Side-chain replacements in a minibinder against a Bacillaceae PIN domain protein

The site on this PIN domain-containing protein from Bacillaceae poses a mixed chemical problem. Its helices present aliphatic and aromatic side chains, with charged residues and loop backbone close by. A binder has to cover the greasy surface while leaving the polar groups either a partner or access to water. No binder described here has been made or tested, and all structures and binding outcomes are computed.

Target sequence: MKRSKLFIDTGAWLALMVESDQFHHKANSYLRSLDLSVKRYTSTFVIAETYTWLRYRVGFQSAHFFLDVIKRSKASGALDVIEGDIDILELAEQLLKDFSDKRLSYVDAVSMAIMKHKQINKVFGFDHHFYVMEFEVVPV

Starting binder, 64 residues: MEEIEELEKFLEILIKIYKKVEEEYEEAKKNGDDEKLAKLKGKLFRLGIMIYTVREVIEEAKKQ

Computed backbone of the complex, before any changes:
Amino acid sequence: MKRSKLFIDTGAWLALMVESDQFHHKANSYLRSLDLSVKRYTSTFVIAETYTWLRYRVGFQSAHFFLDVIKRSKASGALDVIEGDIDILELAEQLLKDFSDKRLSYVDAVSMAIMKHKQINKVFGFDHHFYVMEFEVVPV
Amino acid sequence: MEEIEELEKFLEILIKIYKKVEEEYEEAKKNGDDEKLAKLKGKLFRLGIMIYTVREVIEEAKKQ
């Protein structure tokens, strides 16, 4: 059996975690409809970006509740948290250079490098840059 | 106050369910049942998000 793969981007984490987020309902509906056996990925860079946003825009408790979700999800194998090794970072830098006109953030470039390296075509998020870079962005 | 107490009871229920699924996960891991493991991972992920959400609602209610 071939498990589909899903990269979870910062926008999806924030949409799930922040009730007032404009995409909160859409993100939760998608999560509820998602096949339970899907293989879930994120990156340490996405986690850092999400933590920082929660810490400074919501509060200390919210940011640390998010870290608890990450810690438990890693421990159970429910979430694969990818660190940026040298091969991934080199690919991310090449993406930034090759697509300088797209104004990719460093975190986006690392995410896209991970997705290419792990053959992940689908990203859970709301960032238009993934669509422009020809990834499948969910939910639609 | 009554709403916070109801939410805290709901949180306790969710945590108990989470722990039960963790036990099922560890048993499936020992048995090498990869298909069951994949589905239990999905359940743990969704329950973790739900627990986060309820904690946030409780903390927000306490500020008001």
């Amino acid at each position: 059996m071939k498990r589909s793969k899903l990269f979870i981007d910062t926008g999806a984490w924030l949409a799930l975690m922040v009730e007032s987020d404009q995409f909160h309902h859409k993100a939760n509906s998608y999560l509820r409809s998602l096949d339970l056996s899907v293989k879930r990925y994120t990156s340490t860079f996405v986690i850092a970006e999400t933590y920082t946003w929660l810490r400074y825009r919501v509060g200390f408790q919210s940011a640390h509740f998010f870290l608890d979700v990450i810690k438990r999800s890693k421990a159970s194998g429910a979430l694969d948290v990818i660190e940026g090794d040298i091969d991934i970072l080199e690919l991310a830098e090449q993406l930034l250079k090759d697509f300088s006109d797209k104004r990719l953030s460093y975190v986006d470039a690392v995410s896209m490098a991970i997705m290419k390296h792990k053959q992940i075509n689908k990203v859970f998020g709301f960032d238009h840059h993934f669509y422009v870079m020809e990834f499948e962005v969910v939910p639609v | 106050m009554e709403e916070i107490e109801e939410l805290e009871k709901f949180l306790e229920i969710l945590i108990k369910i989470y722990k039960k699924v963790e036990e099922e996960y560890e048993e499936a891991k020992k048995n090498g049942d990869d298909e069951k493991l994949a589905k239990l991972k999905g359940k743990l992920f969704r329950l973790g998000i739900m627990i986060y959400t309820v904690r946030e609602v409780i903390e927000e209610a306490k500020k008001q």

The binder meets the target mainly through its second helix. There, F45 lies against target I8, W13, L31 and R40, while Y52 lies against target M17, F65, F66 and V69. From the first helix, Y18 and Y25 reach target R72 and S76, respectively. Each variant is built on and compared with the current lead, which at first is this starting binder. All replacements are in the binder.

Variant E6R gives a large loss in predicted affinity. Binder E6 sits in the first helix and has no lasting contact with the target, yet with arginine there the binder cannot be placed reliably. The contacts do not explain this result, and the starting binder remains the current lead.

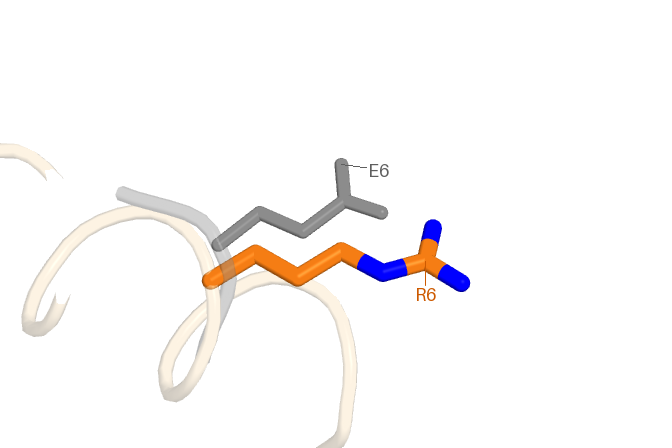
E6R overlaid on the earlier design's pose, with the old side chain gray and the new one orange; target residues, blue in the close-ups, are too distant to appear here. These views use one predicted model apiece and draw its polar contacts as dashes; a bond that most other predictions lack is treated as absent in the text.

With R55V, predicted binding weakens sharply. Binder R55, in the second helix, rests against target F65 and forms a salt bridge with target D68. Valine is short, uncharged and less comfortable in a helix, any of which might explain why the variant has no dependable bound position. R55 stays.

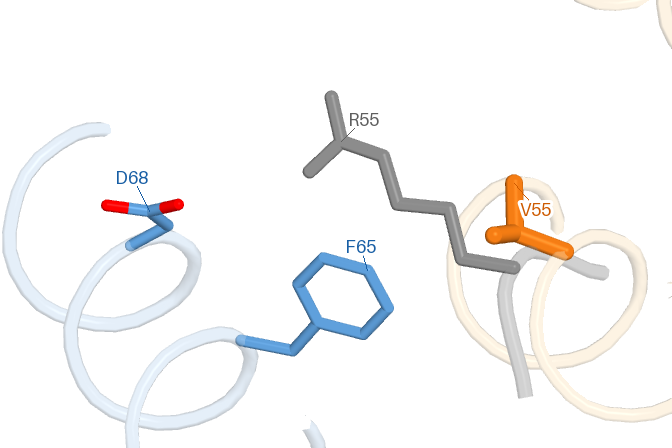
R55V with target F65 and D68.

For R46M+Y52M, computed binding to the target is much lower. In the current lead, R46 touches target L31 and L36 and hydrogen-bonds to the backbone of target R32, while Y52 occupies the patch around target F65. Methionine supplies neither a hydrogen-bond donor nor a flat ring. The variant's placement is uncertain, and the loss cannot be assigned to either replacement alone. Both are dropped.

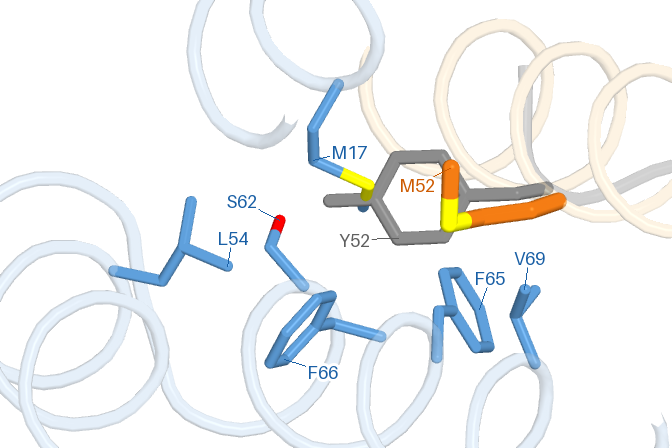
Y52M with target M17, L54, S62, F65, F66 and V69.

The binder is altered by E56R, and its predicted grip on the target tightens. Binder E56, in the second helix, touches target S62 and hydrogen-bonds to it. Arginine keeps both interactions and adds a salt bridge to target E19, while binder Y52 gains a hydrogen bond to the backbone of target M17. A positive side chain plausibly suits the neighborhood of that target glutamate better than a negative one. E56R enters the current lead.

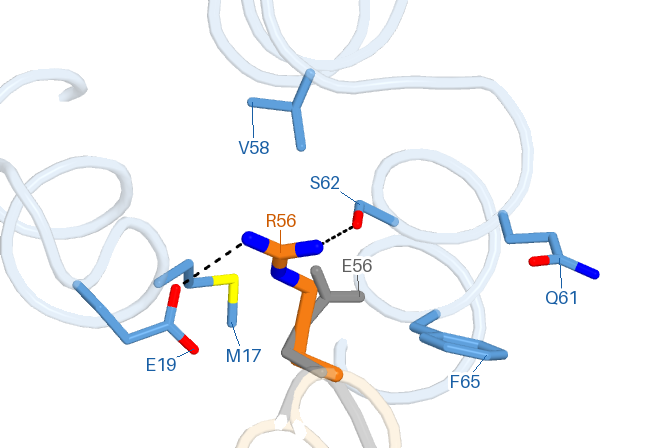
E56R with target M17, E19, V58, Q61, S62 and F65.

Carrying K41S+Y52I, the binder is severely impaired in modelled binding relative to the current lead. Binder K41 lies against target G77 and A78, near the like charge of target R3. Serine removes that charge but also most of the side chain. At binder position 52, isoleucine lacks both the ring that meets target F65 and F66 and the hydroxyl available to the backbone of target M17. No reliable complex emerges, the two effects cannot be separated, and neither replacement is kept.

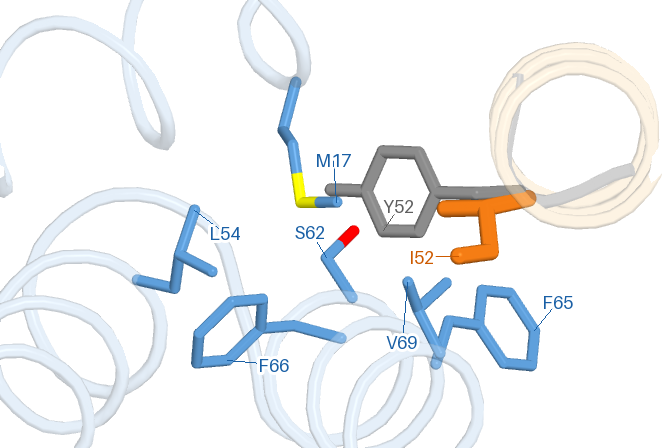
Y52I overlaid on the earlier design's pose, with target M17, L54, S62, F65, F66 and V69.

Applied to this binder, Y52F+R56E is predicted to be strongly detrimental to binding. Phenylalanine removes the hydroxyl of binder Y52, and glutamate at 56 cannot pair with target E19. The bound arrangement becomes uncertain. Because R56E restores the original residue, this variant differs from the starting binder only by Y52F, which suggests that the hydroxyl matters. The drop from the current lead may still reflect both replacements, and both are discarded.

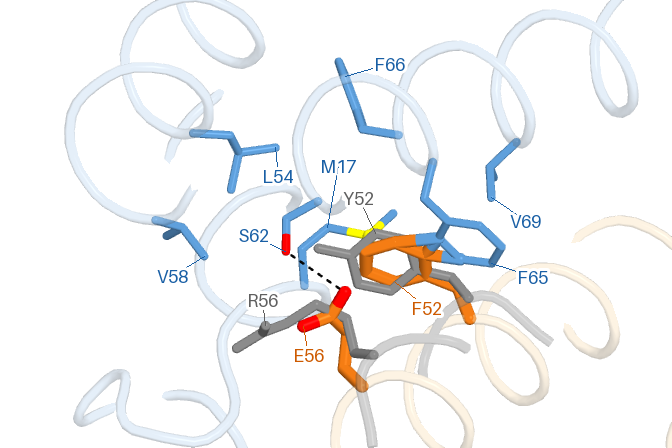
Y52F+R56E with target M17, L54, V58, S62, F65, F66 and V69.

Variant E59P shows a loss in predicted affinity. Binder E59, late in the second helix, hydrogen-bonds to target Q61 and lies against target Q61 and F65. Proline only grazes that glutamine, and binder R56 loses its close fit with target S62. Proline also lacks the backbone NH that a helix uses for hydrogen bonding, so local distortion may contribute. E59 stays.

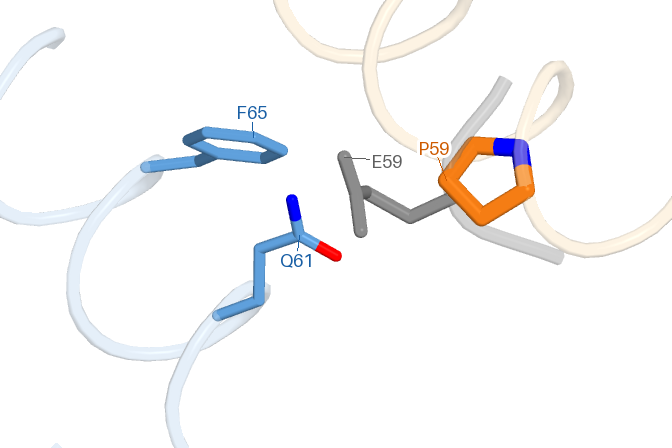
E59P with target Q61 and F65.

With K43M, modelled binding weakens greatly. Binder K43, in the second helix, leans on L36 in a target loop. Methionine is chemically a reasonable neighbor for leucine, yet this variant cannot be positioned on the target with any certainty. The lysine's contact offers no clear explanation, and the current lead is unchanged.

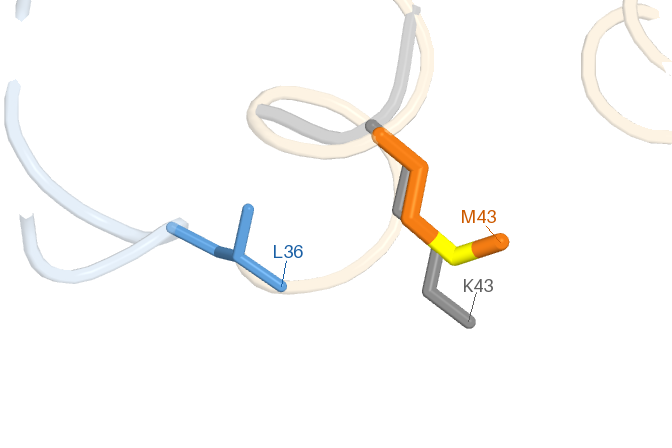
K43M overlaid on the earlier design's pose, with target L36.

For K41E, predicted binding to the target is much higher. Binder K41 holds a positive charge close to target R3. Glutamate turns that encounter into a salt bridge and still lies against target G77 and A78. Elsewhere, binder Y25 settles against target S76, and binder R46 gains a hydrogen bond to the backbone of target R32. Exchanging repulsion for attraction without giving up contact is the likely source of the gain. K41E joins E56R in the current lead.

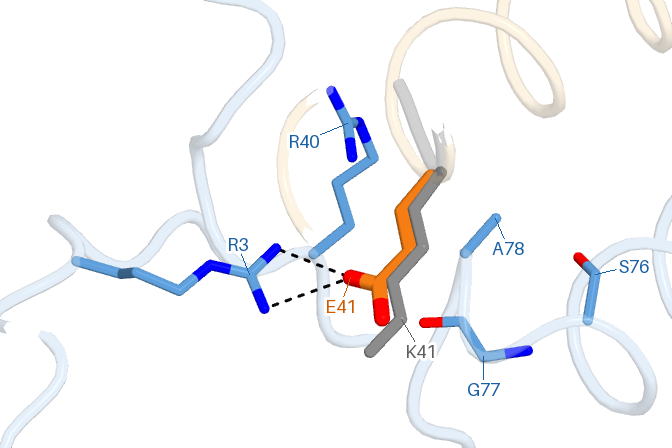
K41E with target R3, R40, S76, G77 and A78.

The binder is altered by Y52W, and its computed grip loosens considerably. Tryptophan still meets target M17, F65, F66 and V69, but the hydrogen bond to the backbone of target M17 disappears. Binder Y18 also loses its fit against target R72, as does binder R56 against target S62. The larger ring may be shifting the binder out of its seat. Y52 is retained.

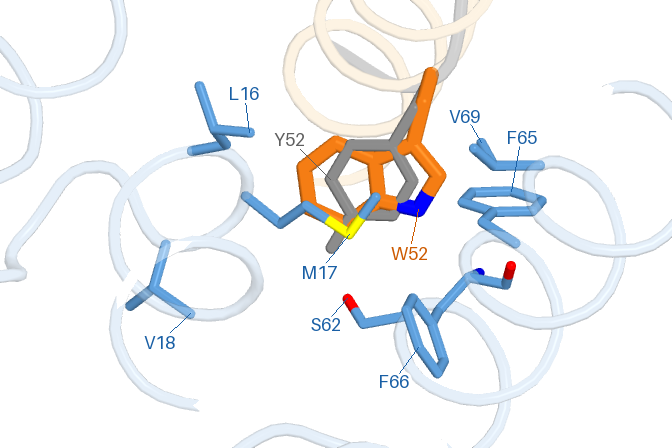
Y52W with target L16, M17, V18, S62, F65, F66 and V69.

Carrying Y25L+R56M, the binder is improved in predicted binding over the current lead. Binder Y25 rests on target S76 and hydrogen-bonds to its backbone, whereas leucine hardly reaches it. At binder position 56, methionine gives up the salt bridge to target E19 and the hydrogen bond to target S62, and lies against target S62 and F65. Binder Y52 now touches target S62 and hydrogen-bonds to it instead of the backbone of target M17. Added nonpolar contact may outweigh the lost polar bonds, but neither replacement is tried alone. Both are carried forward with K41E.

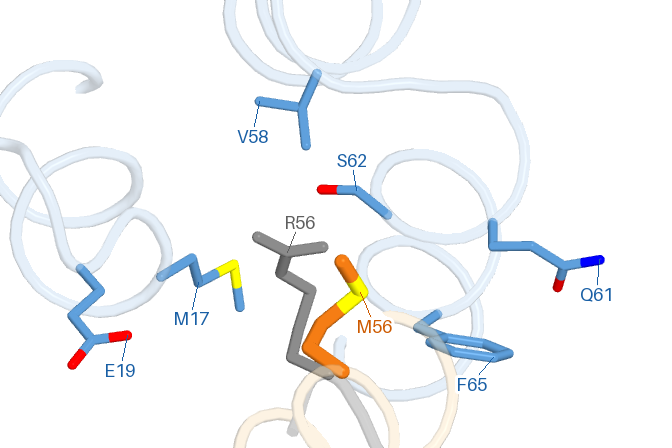
R56M with target M17, E19, V58, Q61, S62 and F65.

Applied to this binder, Y18I is predicted to be neutral for binding. At this first-helix position, isoleucine lies against target R72 as tyrosine does, and binder E22 gains a salt bridge to the same arginine. The aromatic ring appears dispensable here, though the new ion pair brings no evident net benefit. The current lead keeps Y18.

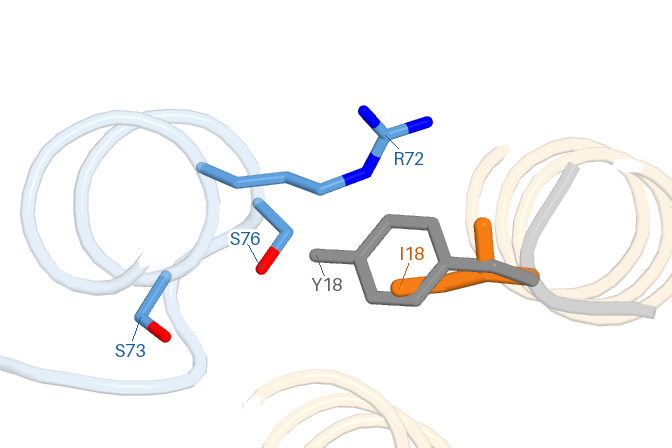
Y18I with target R72, S73 and S76.

Variant G48A+R55K comes out near parity in predicted affinity. Binder G48 brushes target V69, and alanine makes only faint contact with target V69 and S73. Lysine at binder position 55 preserves the contact with target F65 and the salt bridge to target D68, although its charge sits near target R72. Set beside the valine result, this suggests that a long, positive side chain is what the position needs. Neither replacement is adopted.

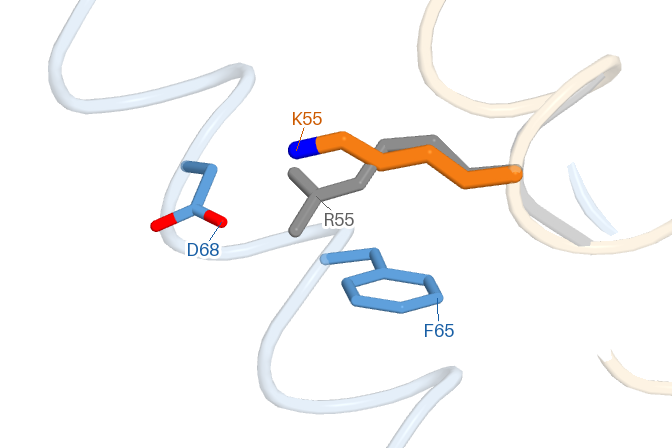
R55K with target F65 and D68.

With K43M, now made on a lead containing L25, E41 and M56, modelled binding holds steady. Methionine rests on target L36 just as lysine does. The same replacement gives a large predicted loss on the earlier lead, so its effect depends on the rest of the binder, and perhaps that earlier interface is more easily unsettled. K43 stays.

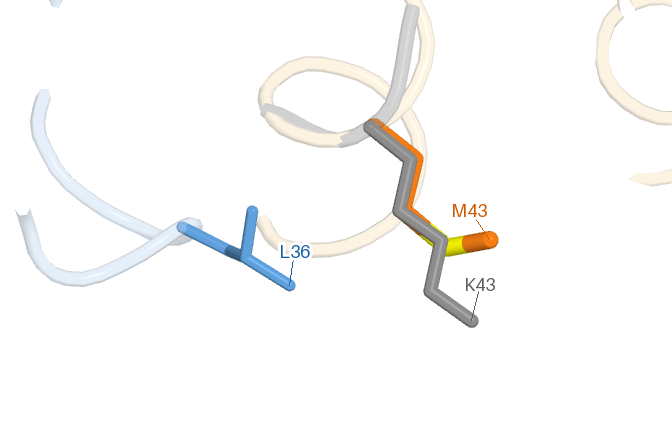
K43M with target L36.

For T53Q, computed binding to the target is steady. Binder T53, in the second helix, has no persistent target contact. The longer glutamine hydrogen-bonds to target N28 and the backbone of target L16. Binder R46 also gains contact with target L31, and binder Y52 and E59 gain hydrogen bonds to the target's M17 backbone and Q61, respectively. These bonds may do little more than repay the cost of taking polar groups out of water. T53Q is not carried forward.

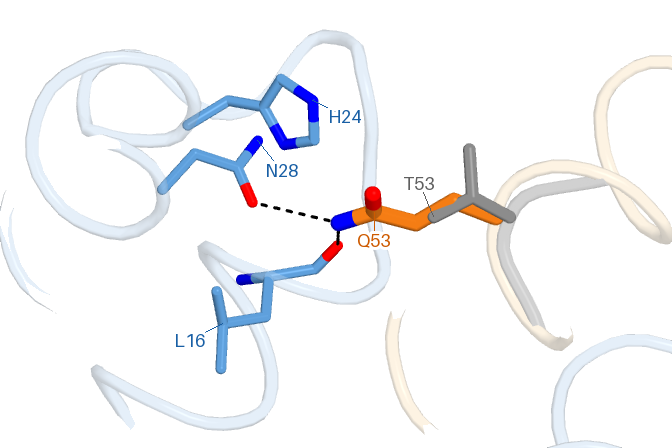
T53Q with target L16, H24 and N28.

The binder is altered by L25G+Y52Q, and its predicted grip is much looser. Glycine loses the light touch on target S76 and may destabilize the first helix. Glutamine at 52 hydrogen-bonds to the backbone of target F65 and contacts target F65, D68 and V69, but leaves target M17, S62 and F66. Contacts shift along the helix: binder F45 gains target S73 and A78, binder R46 trades target R32 and L34 for L31, and binder I49 loses target L31. Losing the ring is a plausible cause, though the glycine may share responsibility. Both are dropped.

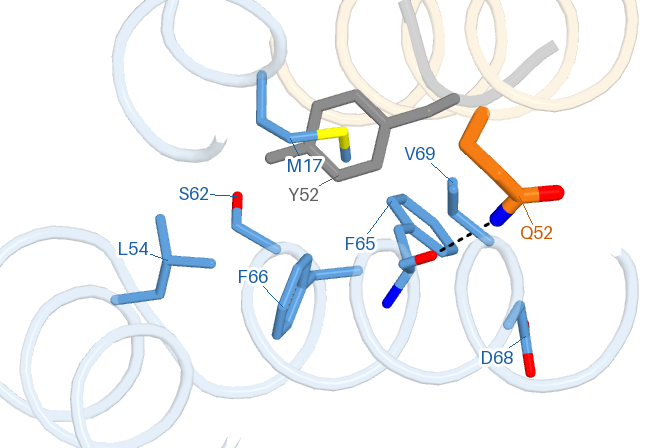
Y52Q with target M17, L54, S62, F65, F66, D68 and V69.

Carrying E41Y+K43S, the binder is impaired in modelled binding relative to the current lead. Tyrosine still lies against target G77 and A78 but loses the salt bridge to target R3, and serine scarcely reaches target L36. Binder R46 loses its contact with target R32 and its hydrogen bonds to the backbone of target R32 and L34. It gains target L31, and binder G42 forms a backbone hydrogen bond with target L36, but these apparently do not compensate. Either replacement could contribute, and neither is kept.

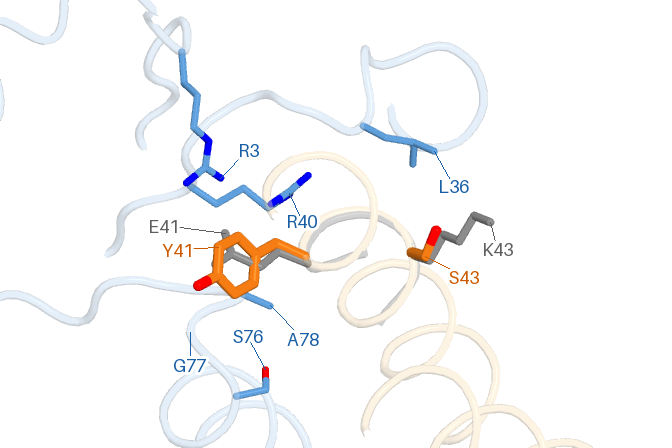
E41Y+K43S with target R3, L36, R40, S76, G77 and A78.

Applied to this binder, D34E is expected to be neutral for binding. Binder position 34, at the start of the second helix, only skims target M1 with either residue. The charge is conserved, and the extra methylene seems to find nothing to engage. D34 stays.

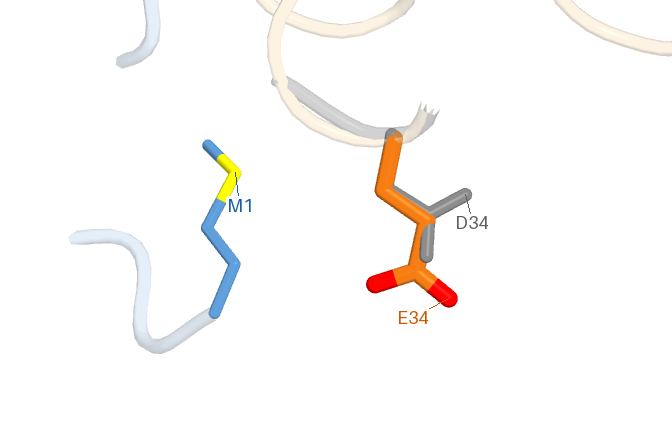
D34E with target M1.

Variant G48A leaves predicted affinity about level. Glycine lightly touches target V69, and alanine extends that faint contact to target S73. Binder R46 trades its contact with target R32 and its hydrogen bond to the backbone of target L34 for contact with target L31, while binder Y52 regains its bond to the backbone of target M17. There seems to be room for a methyl group but little reward for it, and G48 stays.

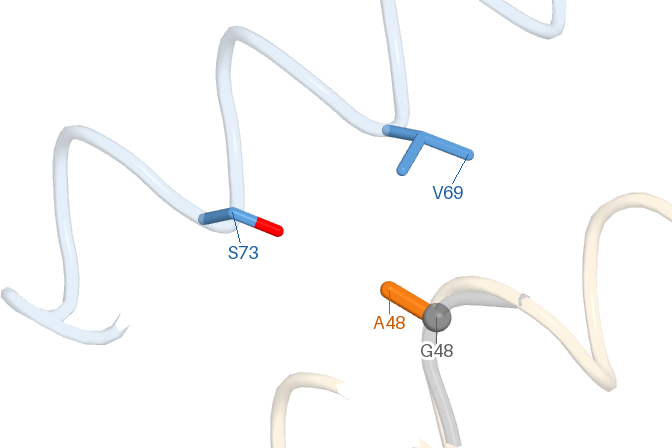
G48A with target V69 and S73.

The best design overall carries Y25L+K41E+E56M relative to the start. Its predicted binding is far better than that of the starting binder, and its interface is modelled with confidence.

Final sequence: MEEIEELEKFLEILIKIYKKVEEELEEAKKNGDDEKLAKLEGKLFRLGIMIYTVRMVIEEAKKQ

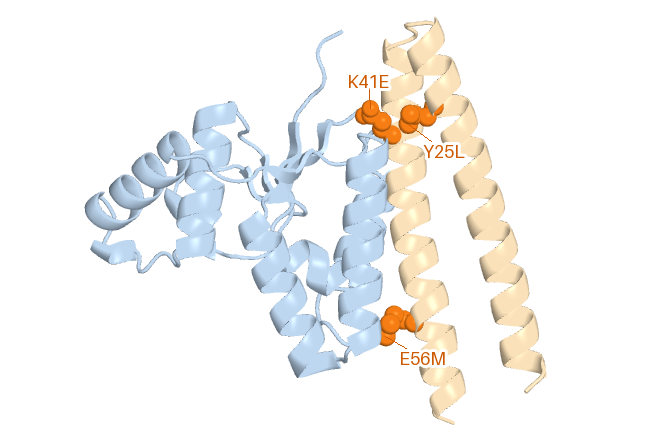
The whole final complex, with the target pale blue, the binder pale orange and the side chains that differ from the start as orange spheres.

For this target, the predictions favor a helix with a hydrophobic center. Binder F45 covers target I8, W13, L31 and R40, with binder I49 alongside, although neither position is varied. At binder position 52 they favor tyrosine, whose ring fits among target M17, F65, F66 and V69 and whose hydroxyl can reach target S62 or the M17 backbone. Every variant that replaces it fares far worse, though only tryptophan is tried as a lone change to the current lead.

Around that center, the predictions favor complementary charges: glutamate at binder position 41 facing target R3, and arginine or lysine at 55 facing target D68. At binder position 56, arginine is preferred to glutamate, and methionine against target S62 and F65 does better still when paired with binder L25. Long side chains at binder positions 43 and 46 cover target L36, with the arginine at 46 also bonding to nearby target backbone.

The predictions argue against a positive charge beside target R3, a bulkier ring at binder position 52, valine at 55 and proline at 59. Reversing the charge at binder position 6 is also costly in the starting design, despite its lack of steady target contact. The replacements tried at binder positions 18, 34, 48 and 53 are tolerated without a computed gain, even where they add hydrogen bonds or a salt bridge.